Scientist: How does the starting design sit? It is an 82-residue minibinder against dual specificity protein phosphatase 15 from Dorylaimia, possibly just one domain of it.

Target sequence: MNQILPGLYVGSLFDALCESKLEKYEITHIVSVHDGARKFSTQRPQLVIKVSDTHNEDMVKLIPVVNDFVHQARCNGGSVLIHCLLGISRSVTLVVAYIMTVTSFGWRHSLNIVRSARHKANPNIGFKKQLQLFENAMLENERTRLKQKFAEQSLLIDDERHCRRLLDSYHRWIQFGDRLCDEQEAIFVQKLADAAEVPV

Starting binder: MSTDKMTPEQKKEFYEIEAKILKNPVAKRVYEKVLKQGFKTGEEALDFLAGLFEEADNAGDLDLAQNISGVAFTFILIPESE

Predicted starting complex, target first:
């Protein structure tokens, strides 16, 4: 699983089923969003949403319910894992919508913010179209609704700043990714060779 | 590994998922690999599948990773031993 914000993680089915990972990352709340979603054996509050990874599933109607669950947990010092099967499309769509709601970013920047921490994040084309619809028609109302529902605004200031740093990190990764990976791999191999030659 | 403790609804869902698995060569191979281990509980089978999923995910084999996740649903339905 990958941290996107303080108290917000995105991951796979097996991340959600792994108690040792849930303890390691101090996960307090789980959002399960996939076609086999069901409550499973845990003491953590869990939001269960049965939805397929298909272009015609209505994800937009889920945004306020998921936003409330996530934001309530984070405001109380908790940490939320939002997951589907692979952590690529369904869960990412809802994480992107949450970032859009708690920051000034649109859907494309918010997706790139997620991709800075989880490179494989890629909602299906229908979900991307729904994020565009949400941005154009609903986002301002959702931002206002969430701010009015939750009195504490300090998270929003920190989230804006944090997401700006993540977006800058994503732009560097896109510009230098493969070339930096090759250089960093060479440096890593050299560090291993140097460590093996050091007398103990 | 037994379905005896399942409700009628859970048994129906289990066999529907199993039938889909057996029609998909990739999913079938994963499922048969799990059954060959002779696990006593769904939890043990899910731990084994988690290892296979991690390998597929690290290799960037998204098709295999998705099939492993689909196989997991049969073992989520199996009651815990206790």
């Amino acid at each position: 699983m990958n941290q996107i914000l303080p108290g917000l993680y995105v991951g796979s089915l097996f991340d959600a089923l792994c108690e040792s990972k849930l303890e390691k990352y101090e996960i307090t709340h789980i959002v399960s969003v996939h076609d086999g979603a069901r409550k499973f054996s845990t003491q953590r509050p869990q939001l269960v949403i049965k939805v397929s990874d298909t272009h015609n599933e209505d994800m937009v109607k889920l945004i306020p319910v998921v936003n409330d669950f996530v934001h309530q947990a984070r405001c109380n010092g908790g940490s939320v894992l939002i997951h589907c099967l692979l952590g690529i499309s369904r869960s990412v769509t809802l994480v992107v919508a949450y970032i859009m709601t708690v920051t000034s970013f649109g859907w494309r920047h918010s997706l790139n913010i997620v991709r800075s921490a989880r490179h494989k994040a890629n909602p299906n084309i229908g979900f991307k179209k729904q994020l565009q619809l949400f941005e154009n028609a609903m986002l301002e109302n959702e931002r206002t609704r969430l701010k009015q529902k939750f009195a504490e605004q300090s998270l929003l200031i920190d989230d804006e700043r944090h997401c700006r740093r993540l977006l800058d990190s994503y732009h560097r990764w896109i510009q230098f990714g493969d070339r930096l990976c090759d250089e960093q791999e060479a440096i890593f191999v050299q560090k291993l060779a140097d460590a093996a030659e050091v007398p103990v | 590994m037994s379905t005896d403790k399942m409700t009628p609804e859970q048994k129906k869902e289990f066999y529907e998922i199993e039938a889909k698995i057996l029609k998909n060569p990739v999913a079938k191979r994963v499922y048969e690999k799990v059954l060959k281990q002779g696990f006593k509980t769904g939890e043990e089978a899910l731990d084994f599948l988690a290892g296979l999923f991690e390998e597929a995910d690290n290799a960037g084999d998204l098709d295999l990773a998705q099939n492993i996740s689909g196989v997991a649903f049969t073992f989520i339905l199996i009651p815990e031993s206790e």

Colleague: Every structure and binding outcome here is computed, and nothing is measured. Binder helices 3 and 4 surround target F14 with L49, A50, F53, I68 and A72. Binder F73 rests against target L13, H34, G36 and L85. Binder E13 and D57 form salt bridges with target R38 and K120, respectively.

Scientist: Each step mutates the incumbent, the best binder so far. Does S69->W leave binding intact?

Colleague: No, predicted binding falls sharply. Serine in helix 4 lies against target L85, whereas the tryptophan variant finds no reliable placement. Its bulky ring probably does not fit.

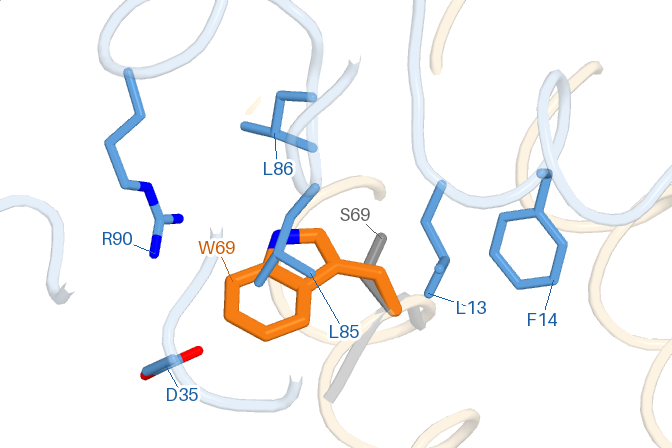
S69->W overlaid on the earlier pose near target F14, L85 and L86, with the old side chain gray, the new one orange and target residues blue. These views use one predicted model apiece and draw its polar contacts as dashes; only those that persist from model to model count as bonds in the text.

Scientist: Which binds more tightly, the incumbent or a variant with L49->W and L77->I?

Colleague: The incumbent is predicted to, by far. Binder L49 touches target F14, while L77 only grazes target R38. The variant's position is uncertain. Crowding by tryptophan is plausible, but the mutations are not separated.

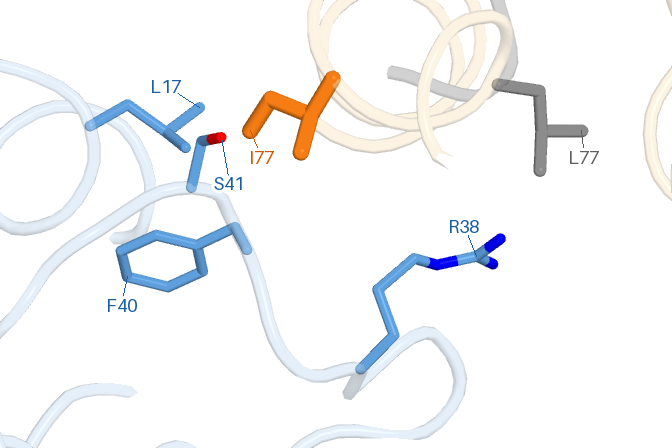
L77->I overlaid on the earlier pose near target L17 and R38.

Scientist: Does I68->K gain or lose affinity?

Colleague: It loses a great deal of predicted affinity, and no clear binding mode remains. Isoleucine in helix 4 covers target F14, so lysine probably puts a charge where a nonpolar surface is needed.

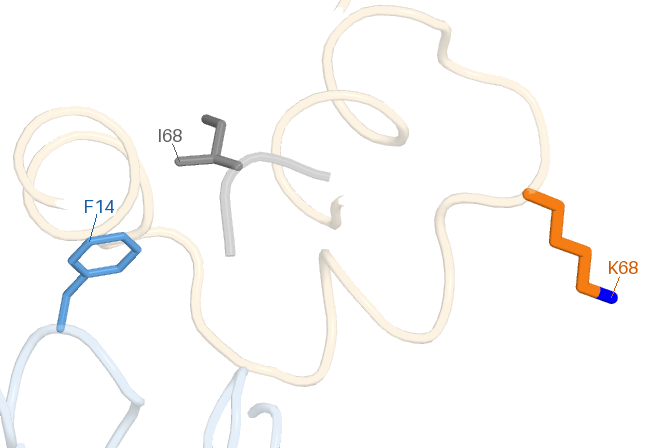
I68->K overlaid on the earlier pose beside target F14.

Scientist: If L46->M and D57->E were the only differences, would binding stay the same?

Colleague: No, it is expected to drop steeply. Yet in helix 3, methionine settles against target F14 and L17, where leucine only brushed F14, and glutamate keeps the bridge to target K120. The contacts do not explain the loss.

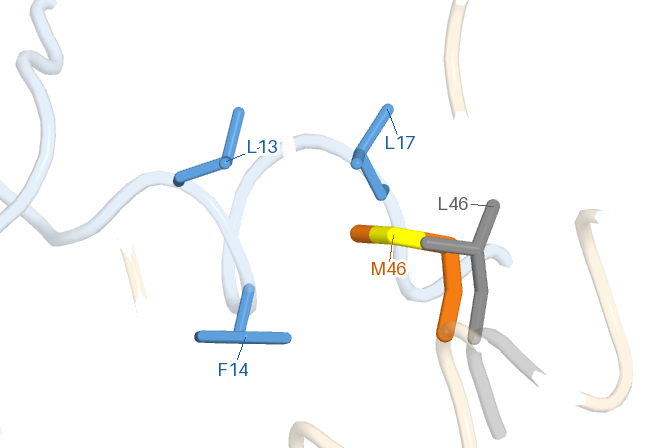
L46->M with target L13, F14 and L17.

Scientist: After A65->K and F73->T, does binding go down?

Colleague: Yes, predicted binding goes down. In helix 4, threonine trades phenylalanine's broad packing for a backbone hydrogen bond to target R38. Lysine replaces an alanine skimming target L86 and brings positive charge near target K120. Either could hurt. Binder D57 also loses its bridge and L62 leaves target I88, though binder E13 gains a bridge to target K50.

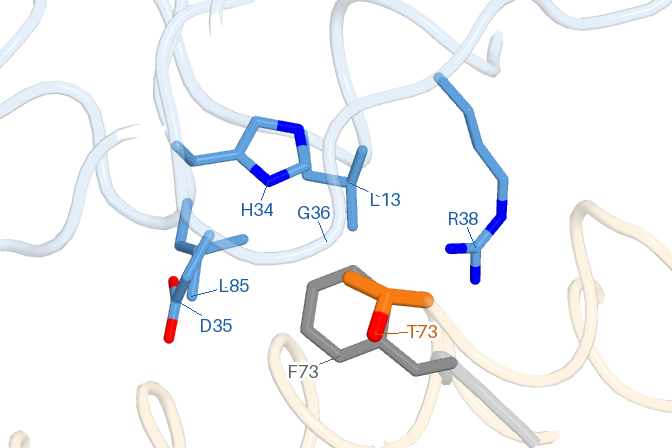
F73->T with target L13, H34, G36, R38 and L85.

Scientist: Does D57->Y preserve binding?

Colleague: Yes, and predicted binding improves, making this the incumbent. The bridge to target K120 goes, but tyrosine lies against target I88 and K120 and hydrogen-bonds to target R118. Binder L62 now reaches K120 too. A ring with a polar tip seems to suit this mix of aliphatic chains and charged ends.

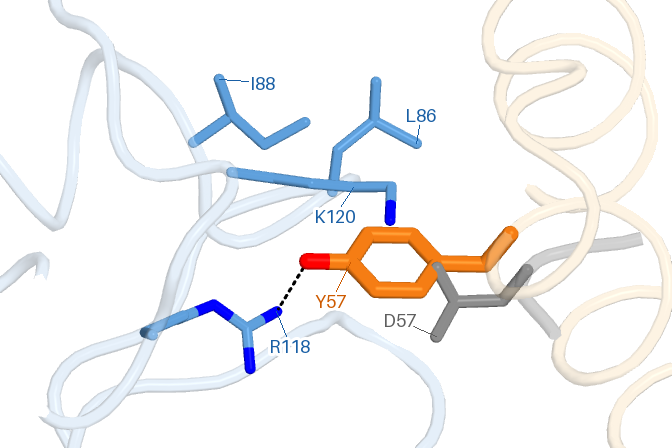
D57->Y with target L86, I88, R118 and K120.

Scientist: Compare D47->S plus D61->N with the incumbent. Which binds more tightly?

Colleague: Neither; their predictions look equivalent, so the incumbent stays. Both mutations remove a negative charge, in helix 3 and a loop respectively, but neither position makes lasting contact with the target before or after.

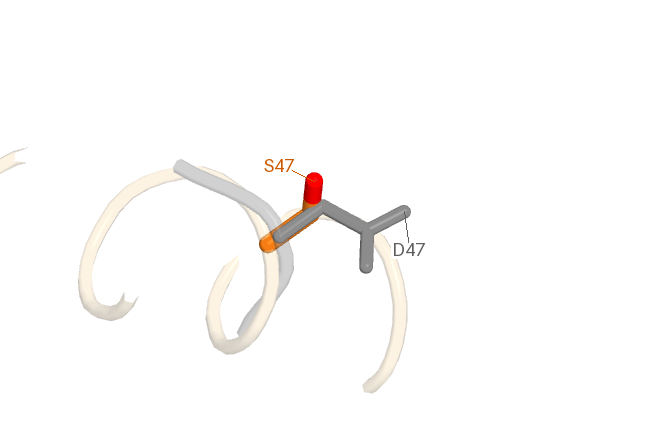
D47->S, with no target residue close enough to draw.

Scientist: Do N58->H and A65->T together gain or lose affinity?

Colleague: They lose much of the predicted affinity, leaving the complex poorly defined. Binder N58 in helix 3 has no stable target contact, and A65 only skims target L86. Branched threonine might crowd that spot or strain the helix, but the cause is unclear.

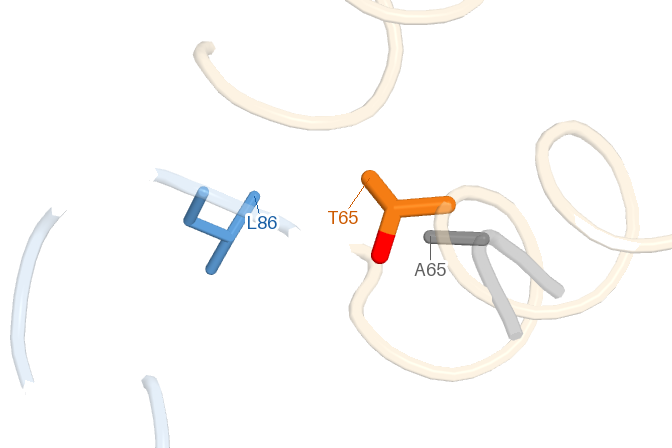
A65->T beside target L86.

Scientist: With only L62->P and I76->V changed, would binding hold steady?

Colleague: No, a large decrease is predicted, with no dependable pose. In helix 4, L62 contacts target I88 and K120, and I76 contacts target L17. Proline could distort the helix, and the shorter valine could fall short of L17.

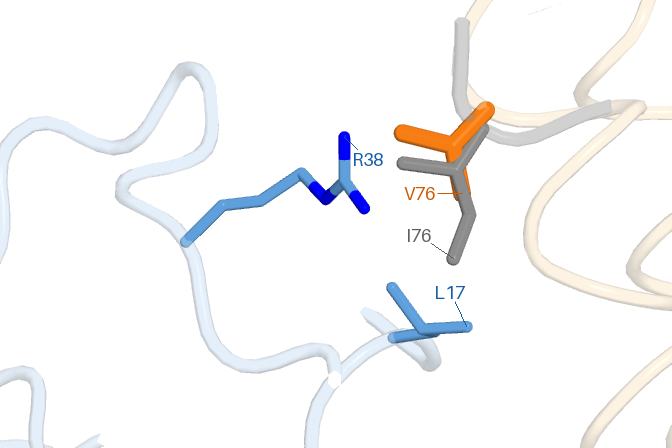
I76->V overlaid on the earlier pose near target L17 and R38.

Scientist: Does binding fall after D47->S and S69->V?

Colleague: No, predicted binding rises, and both mutations carry forward. Valine keeps serine's contact with target L85 and adds target F14, while binder Y57 gains a backbone hydrogen bond to target K120. Binder position 47 still has no steady partner. Valine may fill a small hydrophobic gap, though it is never tested alone.

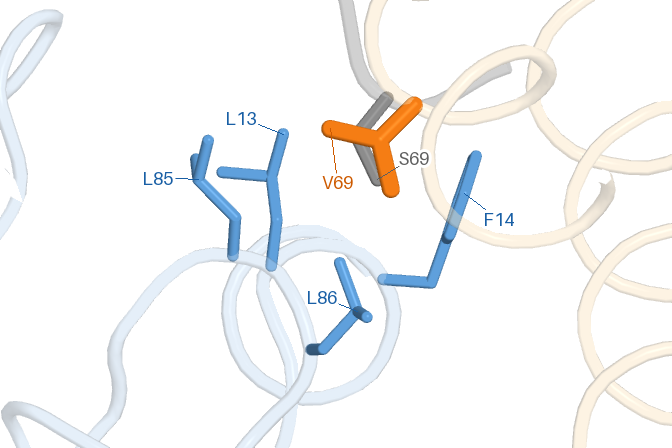
S69->V with target L13, F14, L85 and L86.

Scientist: Do A59->K and P79->A leave binding intact?

Colleague: Yes, and they improve the prediction, so both join the incumbent. Neither position engages the target before or after, but binder E80 gains a salt bridge to target R38. Removing proline may regularize the end of helix 4, although K59 in helix 3 could also contribute.

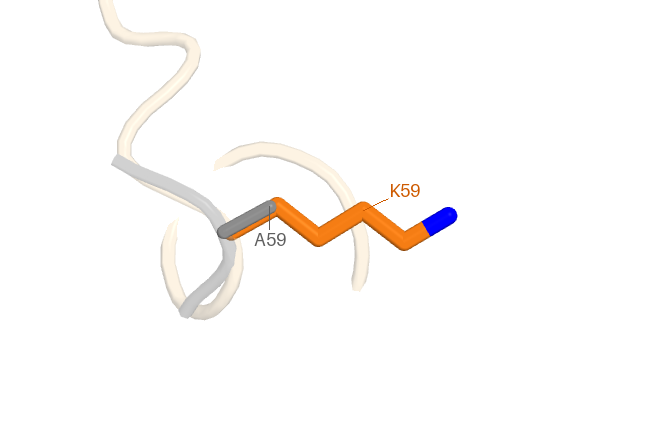
A59->K, with no target residue near enough to show.

Scientist: Which is the tighter binder, the incumbent or one with A50->L and I76->V?

Colleague: The incumbent, by a wide predicted margin; the variant has no settled placement. Binder A50 sits against target F14, where leucine may be too large, while valine may again weaken packing against target L17.

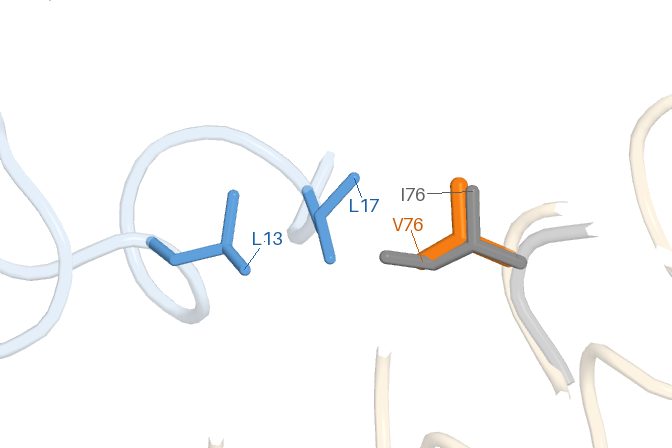
I76->V with target L13 and L17.

Scientist: Is affinity gained or lost with A50->I and V69->L?

Colleague: Predicted affinity drops heavily, and the pose becomes unreliable. Both original residues touch target F14, with V69 also meeting target L85. Enlarging both probably overfills the space around F14, even though the chemistry stays hydrophobic.

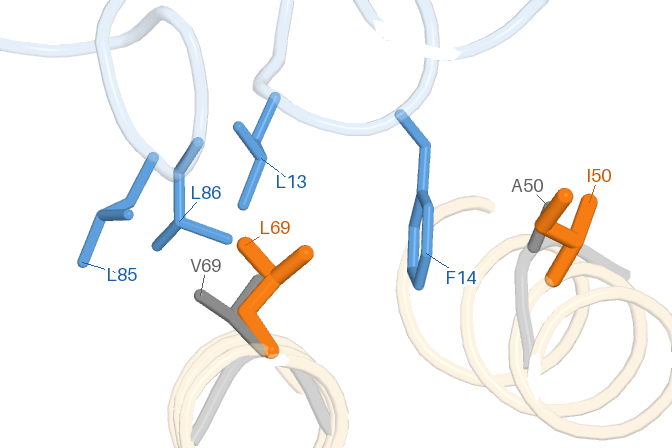
V69->L and A50->I with target L13, F14, L85 and L86.

Scientist: Would binding be unchanged with just L46->S and I68->E?

Colleague: No, it is predicted to be far weaker, without a convincing pose. Binder I68 covers target F14 and L46 brushes it. Both become polar, and a charge at 68 may be unwelcome, as lysine suggests.

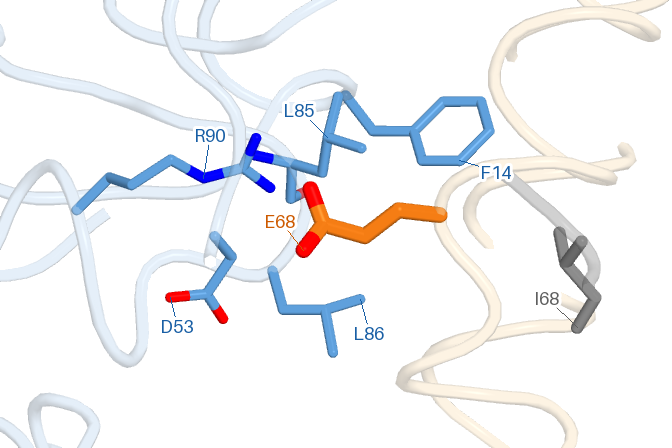
I68->E overlaid on the earlier pose near target F14, L85 and L86.

Scientist: After L46->I and F53->L, does binding decline?

Colleague: Yes, steeply in the prediction, and the binder's placement is unresolved. Binder F53 in helix 3 spans target S12, F14 and L86, which leucine may be too small to cover. Branching at the more peripheral position 46 could matter too.

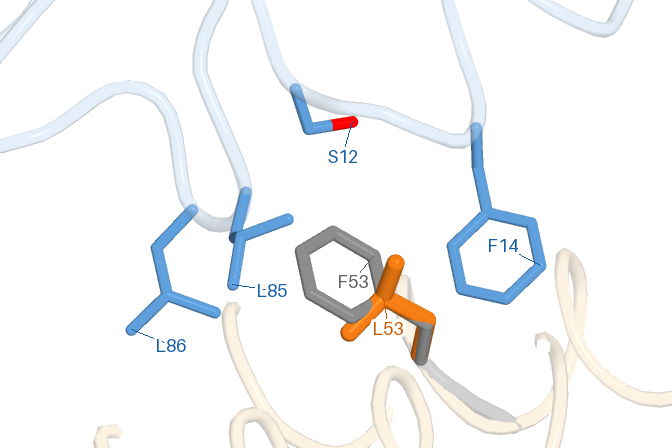
F53->L overlaid on the earlier pose near target S12, F14 and L86.

Scientist: Does binding survive Y57->R and I68->R?

Colleague: No, predicted binding is badly impaired, with no trustworthy arrangement. The mutations replace tyrosine's ring near the positive target residues R118 and K120, and isoleucine's nonpolar surface at target F14. Positive charge plausibly suits neither spot.

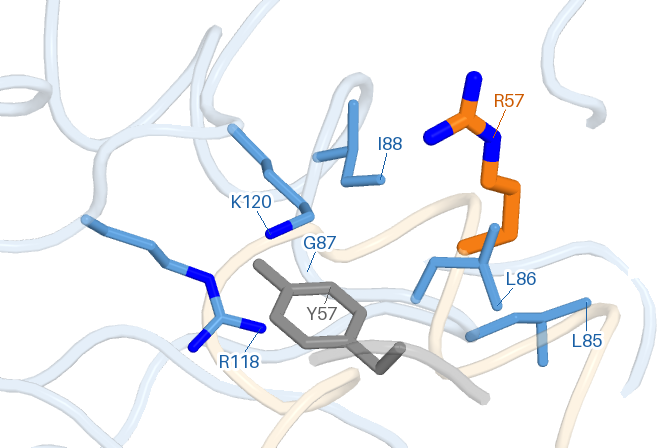
Y57->R overlaid on the earlier pose near target I88, R118 and K120.

Scientist: Set L49->N with F53->L against the incumbent. Which holds the target more tightly?

Colleague: The incumbent is predicted to be far tighter, and the variant's pose is uncertain. Both original residues border target F14. Polar asparagine and smaller leucine probably erode that hydrophobic lining, though their individual shares are unknown.

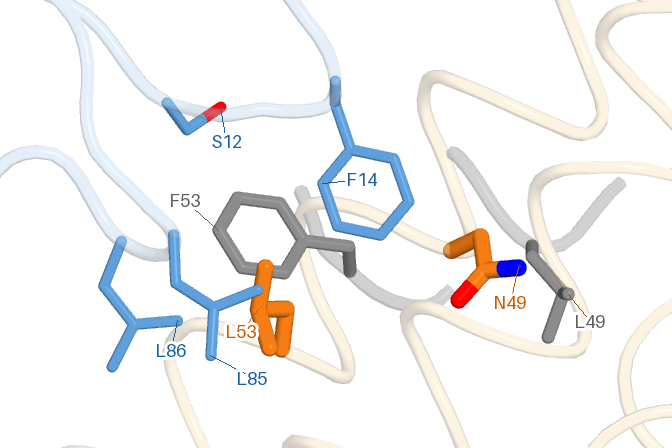
F53->L and L49->N with target S12, F14, L85 and L86.

Scientist: Does Y57->H gain or lose affinity?

Colleague: It loses predicted affinity. Histidine hydrogen-bonds to the backbone of target L86 but gives up tyrosine's contacts with target I88, R118 and K120. The smaller ring apparently lacks the reach.

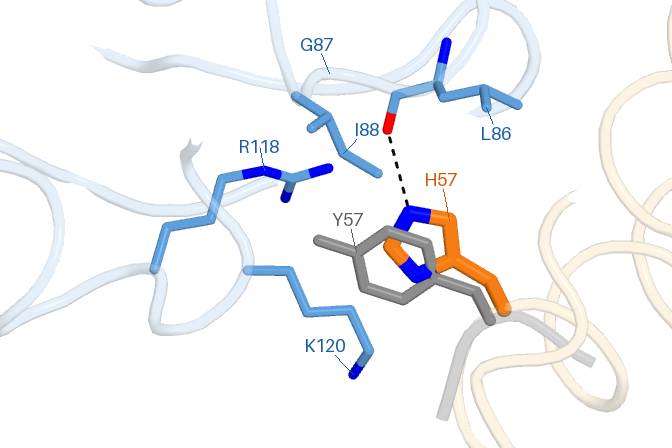
Y57->H with target L86, I88, R118 and K120.

Scientist: Which design is best overall?

Colleague: The one carrying D47->S, D57->Y, A59->K, S69->V and P79->A. Its predicted binding is far better than the start's, and its interface is confidently modelled.

Final binder: MSTDKMTPEQKKEFYEIEAKILKNPVAKRVYEKVLKQGFKTGEEALSFLAGLFEEAYNKGDLDLAQNIVGVAFTFILIAESE

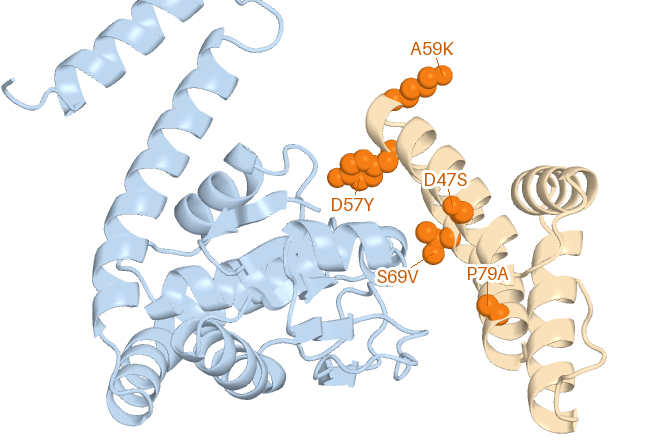
The whole final complex, with the target pale blue, the binder pale orange and side chains changed from the start as orange spheres.

Scientist: What does this target want from a binder?

Colleague: The predictions favor a close-fitting hydrophobic cradle for target F14, made of binder L49, F53 and I68, small A50 and A72, and compact V69. Beside it, aromatic binder F73 covers the patch around target L13 and L85, I76 meets target L17, and L62 meets target I88. At the edges, they favor tyrosine at binder 57 for target I88, R118 and K120, and acidic binder E13 and E80 for target R38.

They argue against charge at binder 68, tryptophan at 69 and histidine at 57. On weaker evidence, because those mutations come in pairs, they also discourage enlarging binder 50, shrinking 53, 73 or 76, and putting proline at 62.